Designing a minibinder for a Holliday junction helicase

The target is a Holliday junction ATP-dependent DNA helicase from Pseudomonadota, and the sequence used here may be a single domain of it. The binding site consists mostly of loops, including a proline-rich C-terminal tail, with contributions from helices and strands.

Target sequence: MSMPEGFDYMDRKLLLAVIDKFFGGPVGLDNLAAAIGEERETIEDVLEPYLIQQGFLQRTPRGRMATTRAWNHFGITPPEMP

Starting design, a helical minibinder of 93 residues: DPEIEEFKPHLLEQALAKAAYVADELRRQNPGLTRAELRAKLLAFLYNMFDAVMKLPSAQKFESRGFTPAAQQRFIDENVARIVDEVLEMPPQ

In silico complex, binder last:
Amino acid sequence: MSMPEGFDYMDRKLLLAVIDKFFGGPVGLDNLAAAIGEERETIEDVLEPYLIQQGFLQRTPRGRMATTRAWNHFGITPPEMP
Amino acid sequence: DPEIEEFKPHLLEQALAKAAYVADELRRQNPGLTRAELRAKLLAFLYNMFDAVMKLPSAQKFESRGFTPAAQQRFIDENVARIVDEVLEMPPQ
């Protein structure tokens, strides 16, 4: 799997957890923190802002979701949304 | 297989979360949608969602360990209506 420009190890770890462990979300912050072994503050304040700014992740009322761009980056076809 | 038995409830929890999100979006985009129309759309979404999920690496490993396509289909068929009905009883976000 090719590394995206500007992604570090933790950015990739977070995004892969959303996609592969939680099937693209929505996933709550507590569940995501537990899954990758990071503190909620690190995820919310350090990792997520970059991923959101770059269009890979979004926050929704039901939790965090991987965007179409994120799925395409890993070469995986997402579930279709209505 | 204890890993498969752990995966099944996790899959259902994720299906419920996704269907709840989809219901919110469908209601927002289509304020006049009837309950019956929403139910039909959620059923269609879930069948598509389960198909996509079973292609992911975290699910693919179970296919050769007894969670065959036939077993997957039975599991989906046994649960999808209940998930949709549960979502229809949720308060919107």

All structures, and the effect of every change, come from computation and have not been measured. Each candidate is made from the current lead, which at first is the starting design.

1. What follows from changing A to N at position 17 and Y to W at position 21, both in the binder's first helix? A17 grazes target P26, while Y21 lies against target P26, T60, R62, M65 and M81. Prediction: The pair is expected to enhance affinity, and this candidate becomes the current lead. N17 only brushes target P26 and R62, and W21 keeps all the tyrosine's partners except R62. The larger ring may cover this mostly nonpolar patch better, although the two changes share the result.

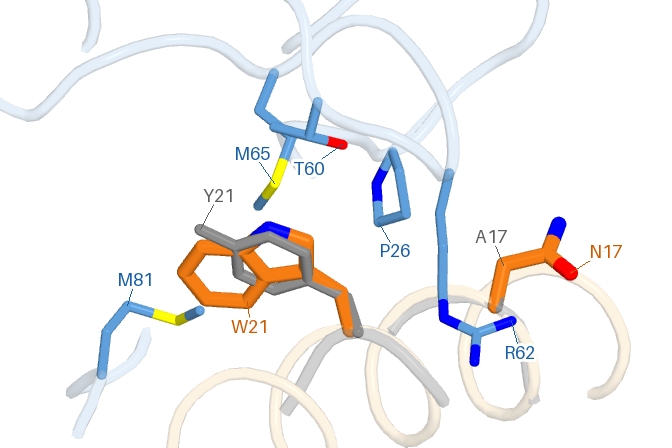
Y to W at position 21 and A to N at position 17, with old side chains gray, new ones orange, and target P26, T60, R62, M65 and M81 blue. These views use one predicted model apiece and draw its polar contacts as dashes; only those that persist from model to model count as bonds in the text.

2. How does F to Y at position 45, in the second helix, affect binding? F45 rests on target M81. Prediction: Computed binding goes down, and the change is dropped. Y45 meets target P79, E80 and P82 but leaves M81. In this setting the added hydroxyl may displace the ring from a useful nonpolar contact.

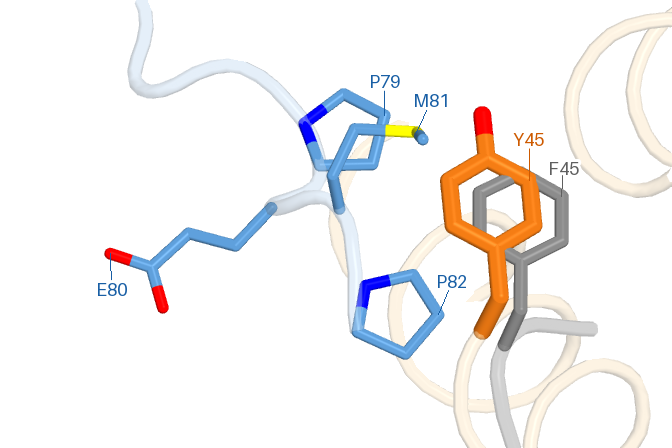
F to Y at position 45, beside target P79, E80, M81 and P82.

3. What happens with A to I at position 20, in the first helix, and P to V at position 92, in the binder's tail? A20 touches target R62 and hydrogen-bonds to it through the backbone, while P92 just grazes it. Prediction: Predicted binding is much weaker, so the current lead stays. I20 touches R62 without the hydrogen bond, V92 has no lasting contact, and binder K18 and W21 lose target P26 and T60, respectively. Bulk at position 20 may push the helix out of place, though the lost proline could also matter.

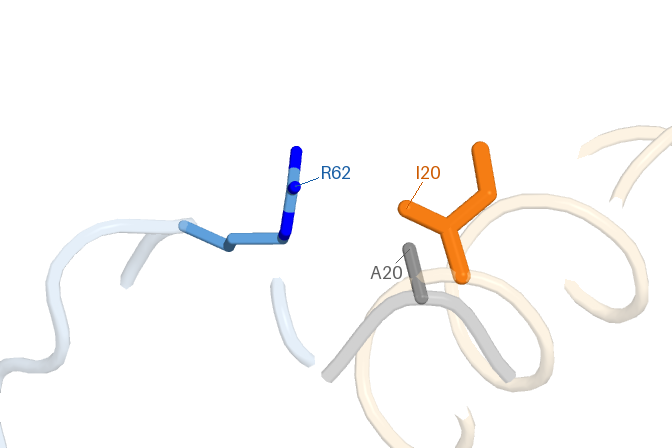
A to I at position 20, beside target R62.

4. What is the effect of Q to V at position 14 with Q to E at position 93? Q14, in the first helix, lies on target F23, and the terminal Q93 lies on target R62. Prediction: Computed binding goes down sharply, and neither change is kept. V14 contacts target F22 and F23, while E93 touches target P61 and forms a salt bridge with R62. Binder H10 and M49 both lose F23, but the contacts do not readily explain so large a drop.

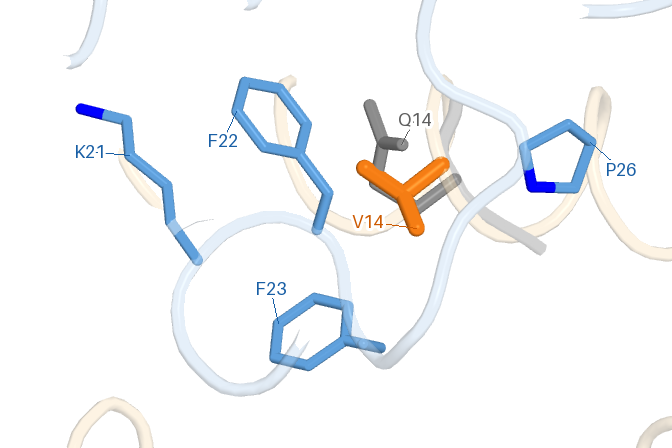
Q to V at position 14, near target K21, F22, F23 and P26.

5. How does the binder fare with E to W at position 25 and N to K at position 48? E25, in the first helix, brushes target P82, and N48, in the second, rests against target E80. Prediction: These changes are expected to reduce affinity and are set aside. K48 forms a salt bridge with E80, and W25 settles on target M81, which binder F45 no longer touches. The tryptophan may compete with F45 for that methionine, but neither change is tested alone.

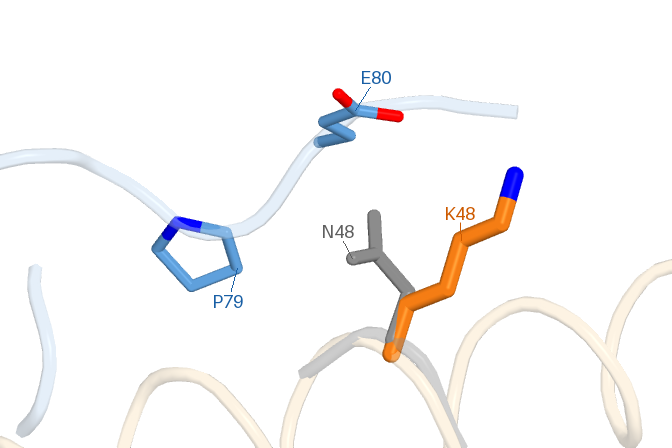
N to K at position 48, near target P79 and E80.

6. What does A to W at position 20 do by itself? The alanine sits against target R62, with a backbone hydrogen bond to it. Prediction: Predicted binding is far weaker, and the alanine stays. W20 still touches R62, but the hydrogen bond goes, as do the contacts of binder K18 with target P26 and binder W21 with target T60. The same losses accompany isoleucine, suggesting that a large side chain here keeps the helix from seating closely.

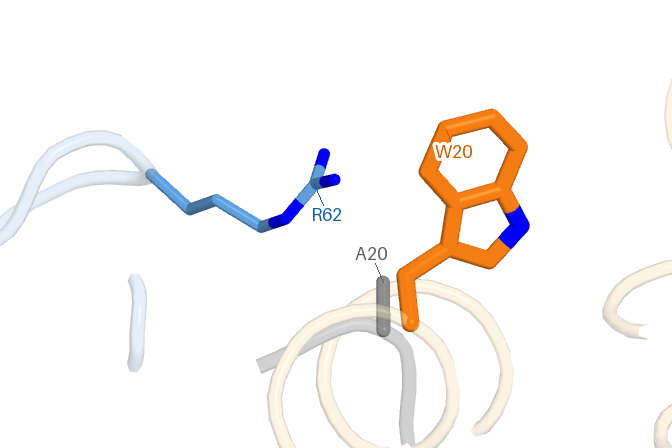
A to W at position 20, beside target R62.

7. What comes of W to Y at position 21 together with M to W at position 49? W21 covers target P26, T60, M65 and M81, and M49, in the second helix, spans target F23 and P79. Prediction: Computed binding goes down, leaving the current lead in place. W49 keeps the methionine's partners, but Y21 misses M81, and binder K18 loses its hydrogen bonds to the target backbone. Taken with candidate 1, this suggests that tryptophan's broader ring suits position 21, although W49 may contribute to the loss.

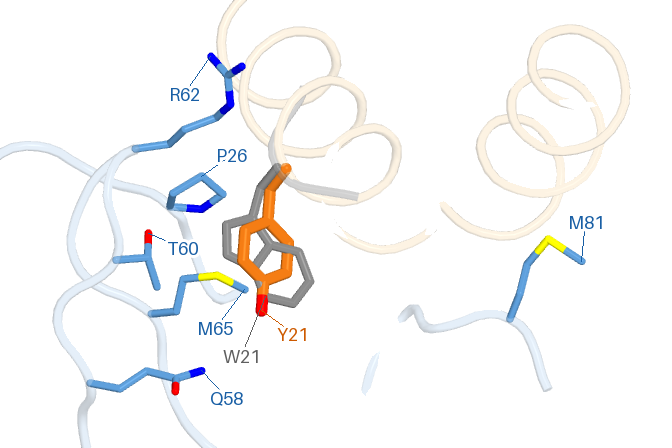
W to Y at position 21, among target P26, Q58, T60, R62, M65 and M81.

8. What if the only change is W to D at position 21? This puts a short, charged side chain where the ring meets target P26, T60, M65 and M81. Prediction: The change is expected to reduce affinity greatly, so W21 is retained. D21 forms a salt bridge with target R62 but gives up the ring's contacts, and binder F7 and H10 come away from target F23. An ion pair apparently cannot make up for uncovering the nonpolar patch.

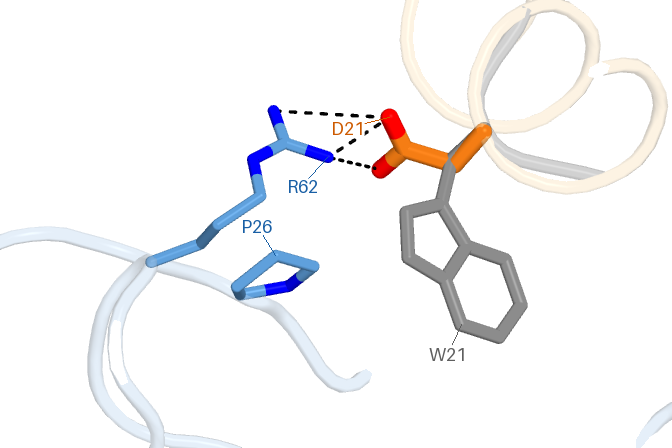
W to D at position 21, with the old binder laid onto the new pose, near target P26 and R62.

9. What results from pairing A to W at position 20 with S to K at position 58? Binder A20 contacts target R62, while S58, in the third helix, hydrogen-bonds to both the backbone and side chain of target D20. Prediction: Predicted binding is much weaker, and the candidate is discarded. W20 finds no stable partner, and K58 keeps only a hydrogen bond from its backbone to target D20. Since W20 alone causes a large drop, the lysine's share is unknown.

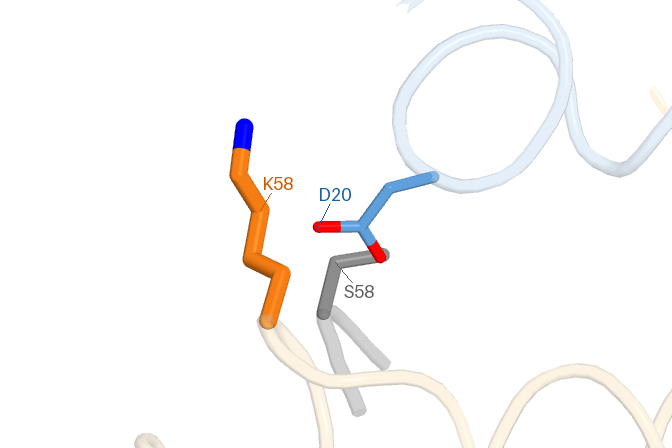
S to K at position 58, beside target D20.

10. How does K to F at position 18, in the first helix, play out? K18 hydrogen-bonds to the backbone of target F23 and G25 and leans on P26. Prediction: Computed binding goes up, making this candidate the current lead. F18 trades those contacts for target M65, while binder W21 and E25 gain target P82 and binder Q14 regains target F22. A nonpolar ring probably costs less to bury here than a charged amine, even one that makes hydrogen bonds.

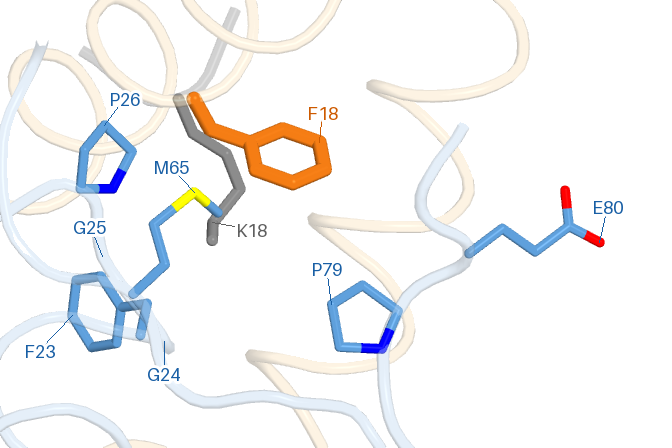
K to F at position 18, near target F23, G25, P26, M65 and P79.

11. What do L to V at position 26 and M to W at position 49 do together? Binder L26, in the first helix, rests on target P82, and M49 now only skims target F23 and P79. Prediction: Predicted binding is about the same, and the current lead stands. V26 keeps P82, while W49 lies against F23 and P79 and hydrogen-bonds to the F23 backbone. The added contacts bring no clear benefit, unless the smaller valine offsets one.

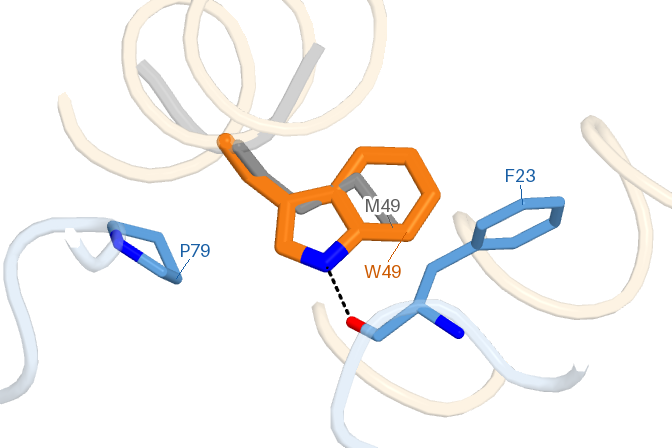
M to W at position 49, near target F23 and P79.

12. What about F to W at position 18 with A to T at position 52? F18 touches target M65, and A52, in the second helix, touches target P79. Prediction: The pair is expected to reduce affinity and is not carried forward. W18 reaches target P26, M65, W71 and P79, and T52 also meets W71 and P79. Binder W21, however, loses target P26 and P82, so two enlarged side chains in one area may crowd it out of position.

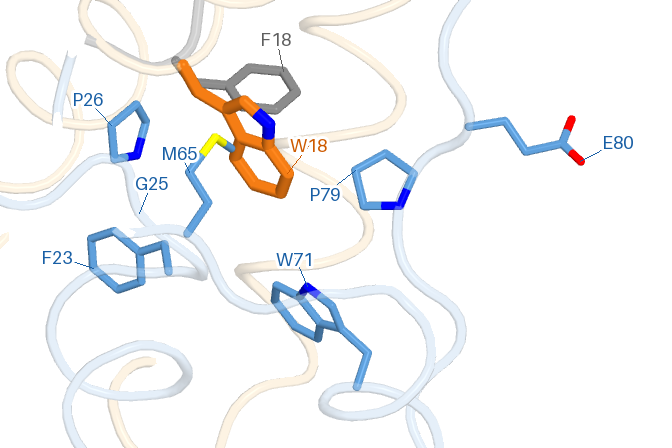
F to W at position 18, near target F23, P26, M65, W71 and P79.

13. How does binding respond to P to N at position 57? This proline starts the third helix and makes only glancing contact with target D20 and I76. Prediction: Computed binding is essentially unchanged, and P57 stays. N57 merely brushes D20, and binder F18 loses target M65. Position 57 seems to lie at the rim, where its side chain contributes little.

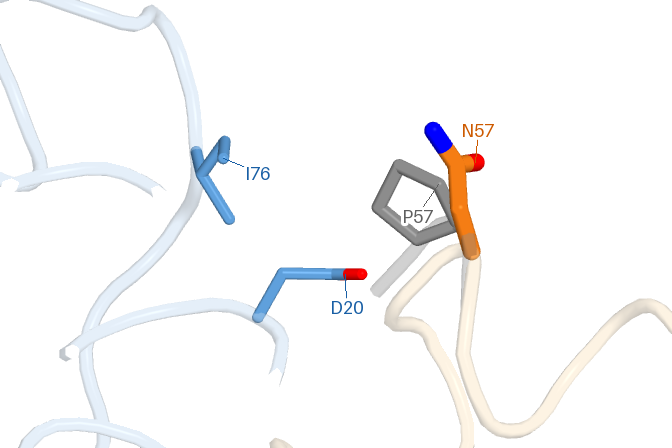
P to N at position 57, near target D20 and I76.

14. What happens when E to G at position 25 accompanies F to Y at position 45? E25 now rests on target P82, and F45 on target E80, M81 and P82. Prediction: Expected affinity holds about level, and neither change is adopted. G25 makes no lasting contact, while Y45 keeps all the phenylalanine's partners. Unlike in candidate 2, the ring stays on M81, which may be why tyrosine is tolerated alongside F18 and G25.

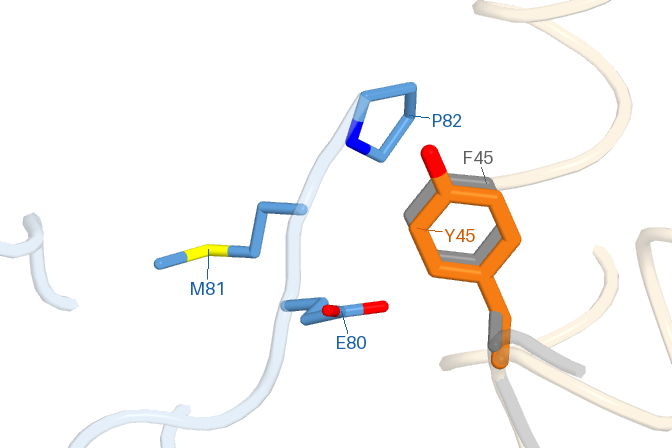
F to Y at position 45, beside target E80, M81 and P82.

15. What does L to F at position 56, in the loop before the third helix, bring? L56 nestles among target I19, F23, W71 and I76. Prediction: Predicted binding is much as before, so the leucine remains. F56 keeps all these partners but I19, and binder F18 shifts from target M65 to P79. This hydrophobic patch appears to accept either side chain.

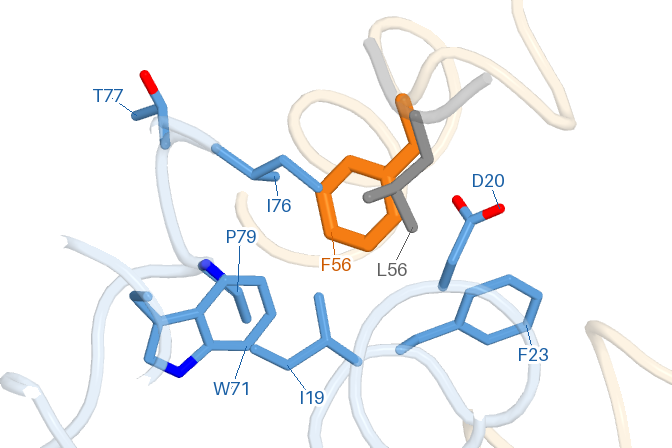
L to F at position 56, among target I19, F23, W71 and I76.

16. What is the outcome of H to F at position 10 and A to S at position 20, both in the first helix? H10 lies on target F22 and F23 and hydrogen-bonds to the backbone of target K21, while A20 meets target R62. Prediction: Computed binding stays about the same, and the current lead is kept. F10 retains both aromatic contacts without the hydrogen bond, and S20 preserves the alanine's contacts. Serine is probably small enough to fit where isoleucine and tryptophan are not.

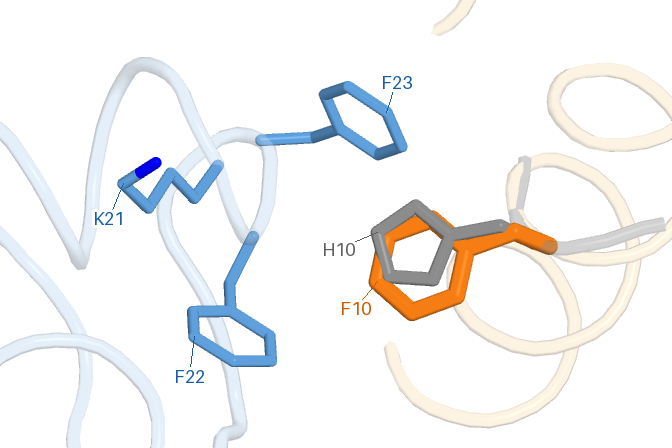
H to F at position 10, near target K21, F22 and F23.

The best design overall is candidate 10, which carries A to N at position 17, K to F at position 18 and Y to W at position 21. Its predicted binding is far stronger than the starting design's, and its interface is modelled with confidence.

Final sequence: DPEIEEFKPHLLEQALNFAAWVADELRRQNPGLTRAELRAKLLAFLYNMFDAVMKLPSAQKFESRGFTPAAQQRFIDENVARIVDEVLEMPPQ

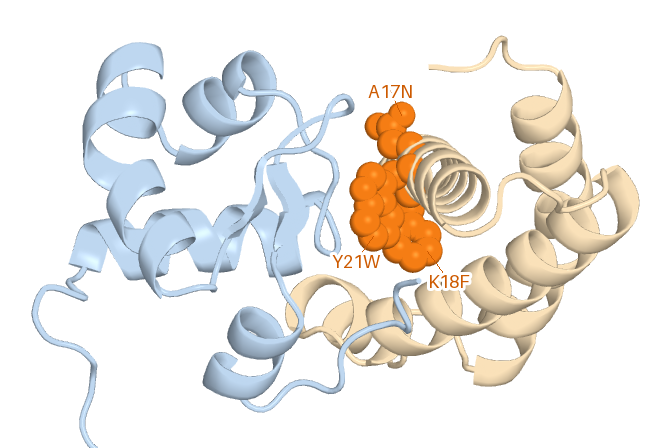
The whole final complex, with the target pale blue, the binder pale orange, and side chains that differ from the start as orange spheres.

Against this target, the predictions favor an aromatic core on the binder's first helix: tryptophan at position 21 over target P26, T60, M65 and M81, and phenylalanine at position 18 beside M65. They favor a small residue at position 20, facing target R62, and a ring at position 45 that stays on target M81. Position 56 accepts leucine or phenylalanine, and position 10 appears to accept histidine or phenylalanine. Polar contacts join binder D24 to target R62 and binder S58 to target D20, though their individual worth is untested. The predictions argue against bulk at position 20, a short acidic residue at position 21, and enlarging positions 18 and 52 together. They also give no reason to trade nonpolar packing for a new salt bridge.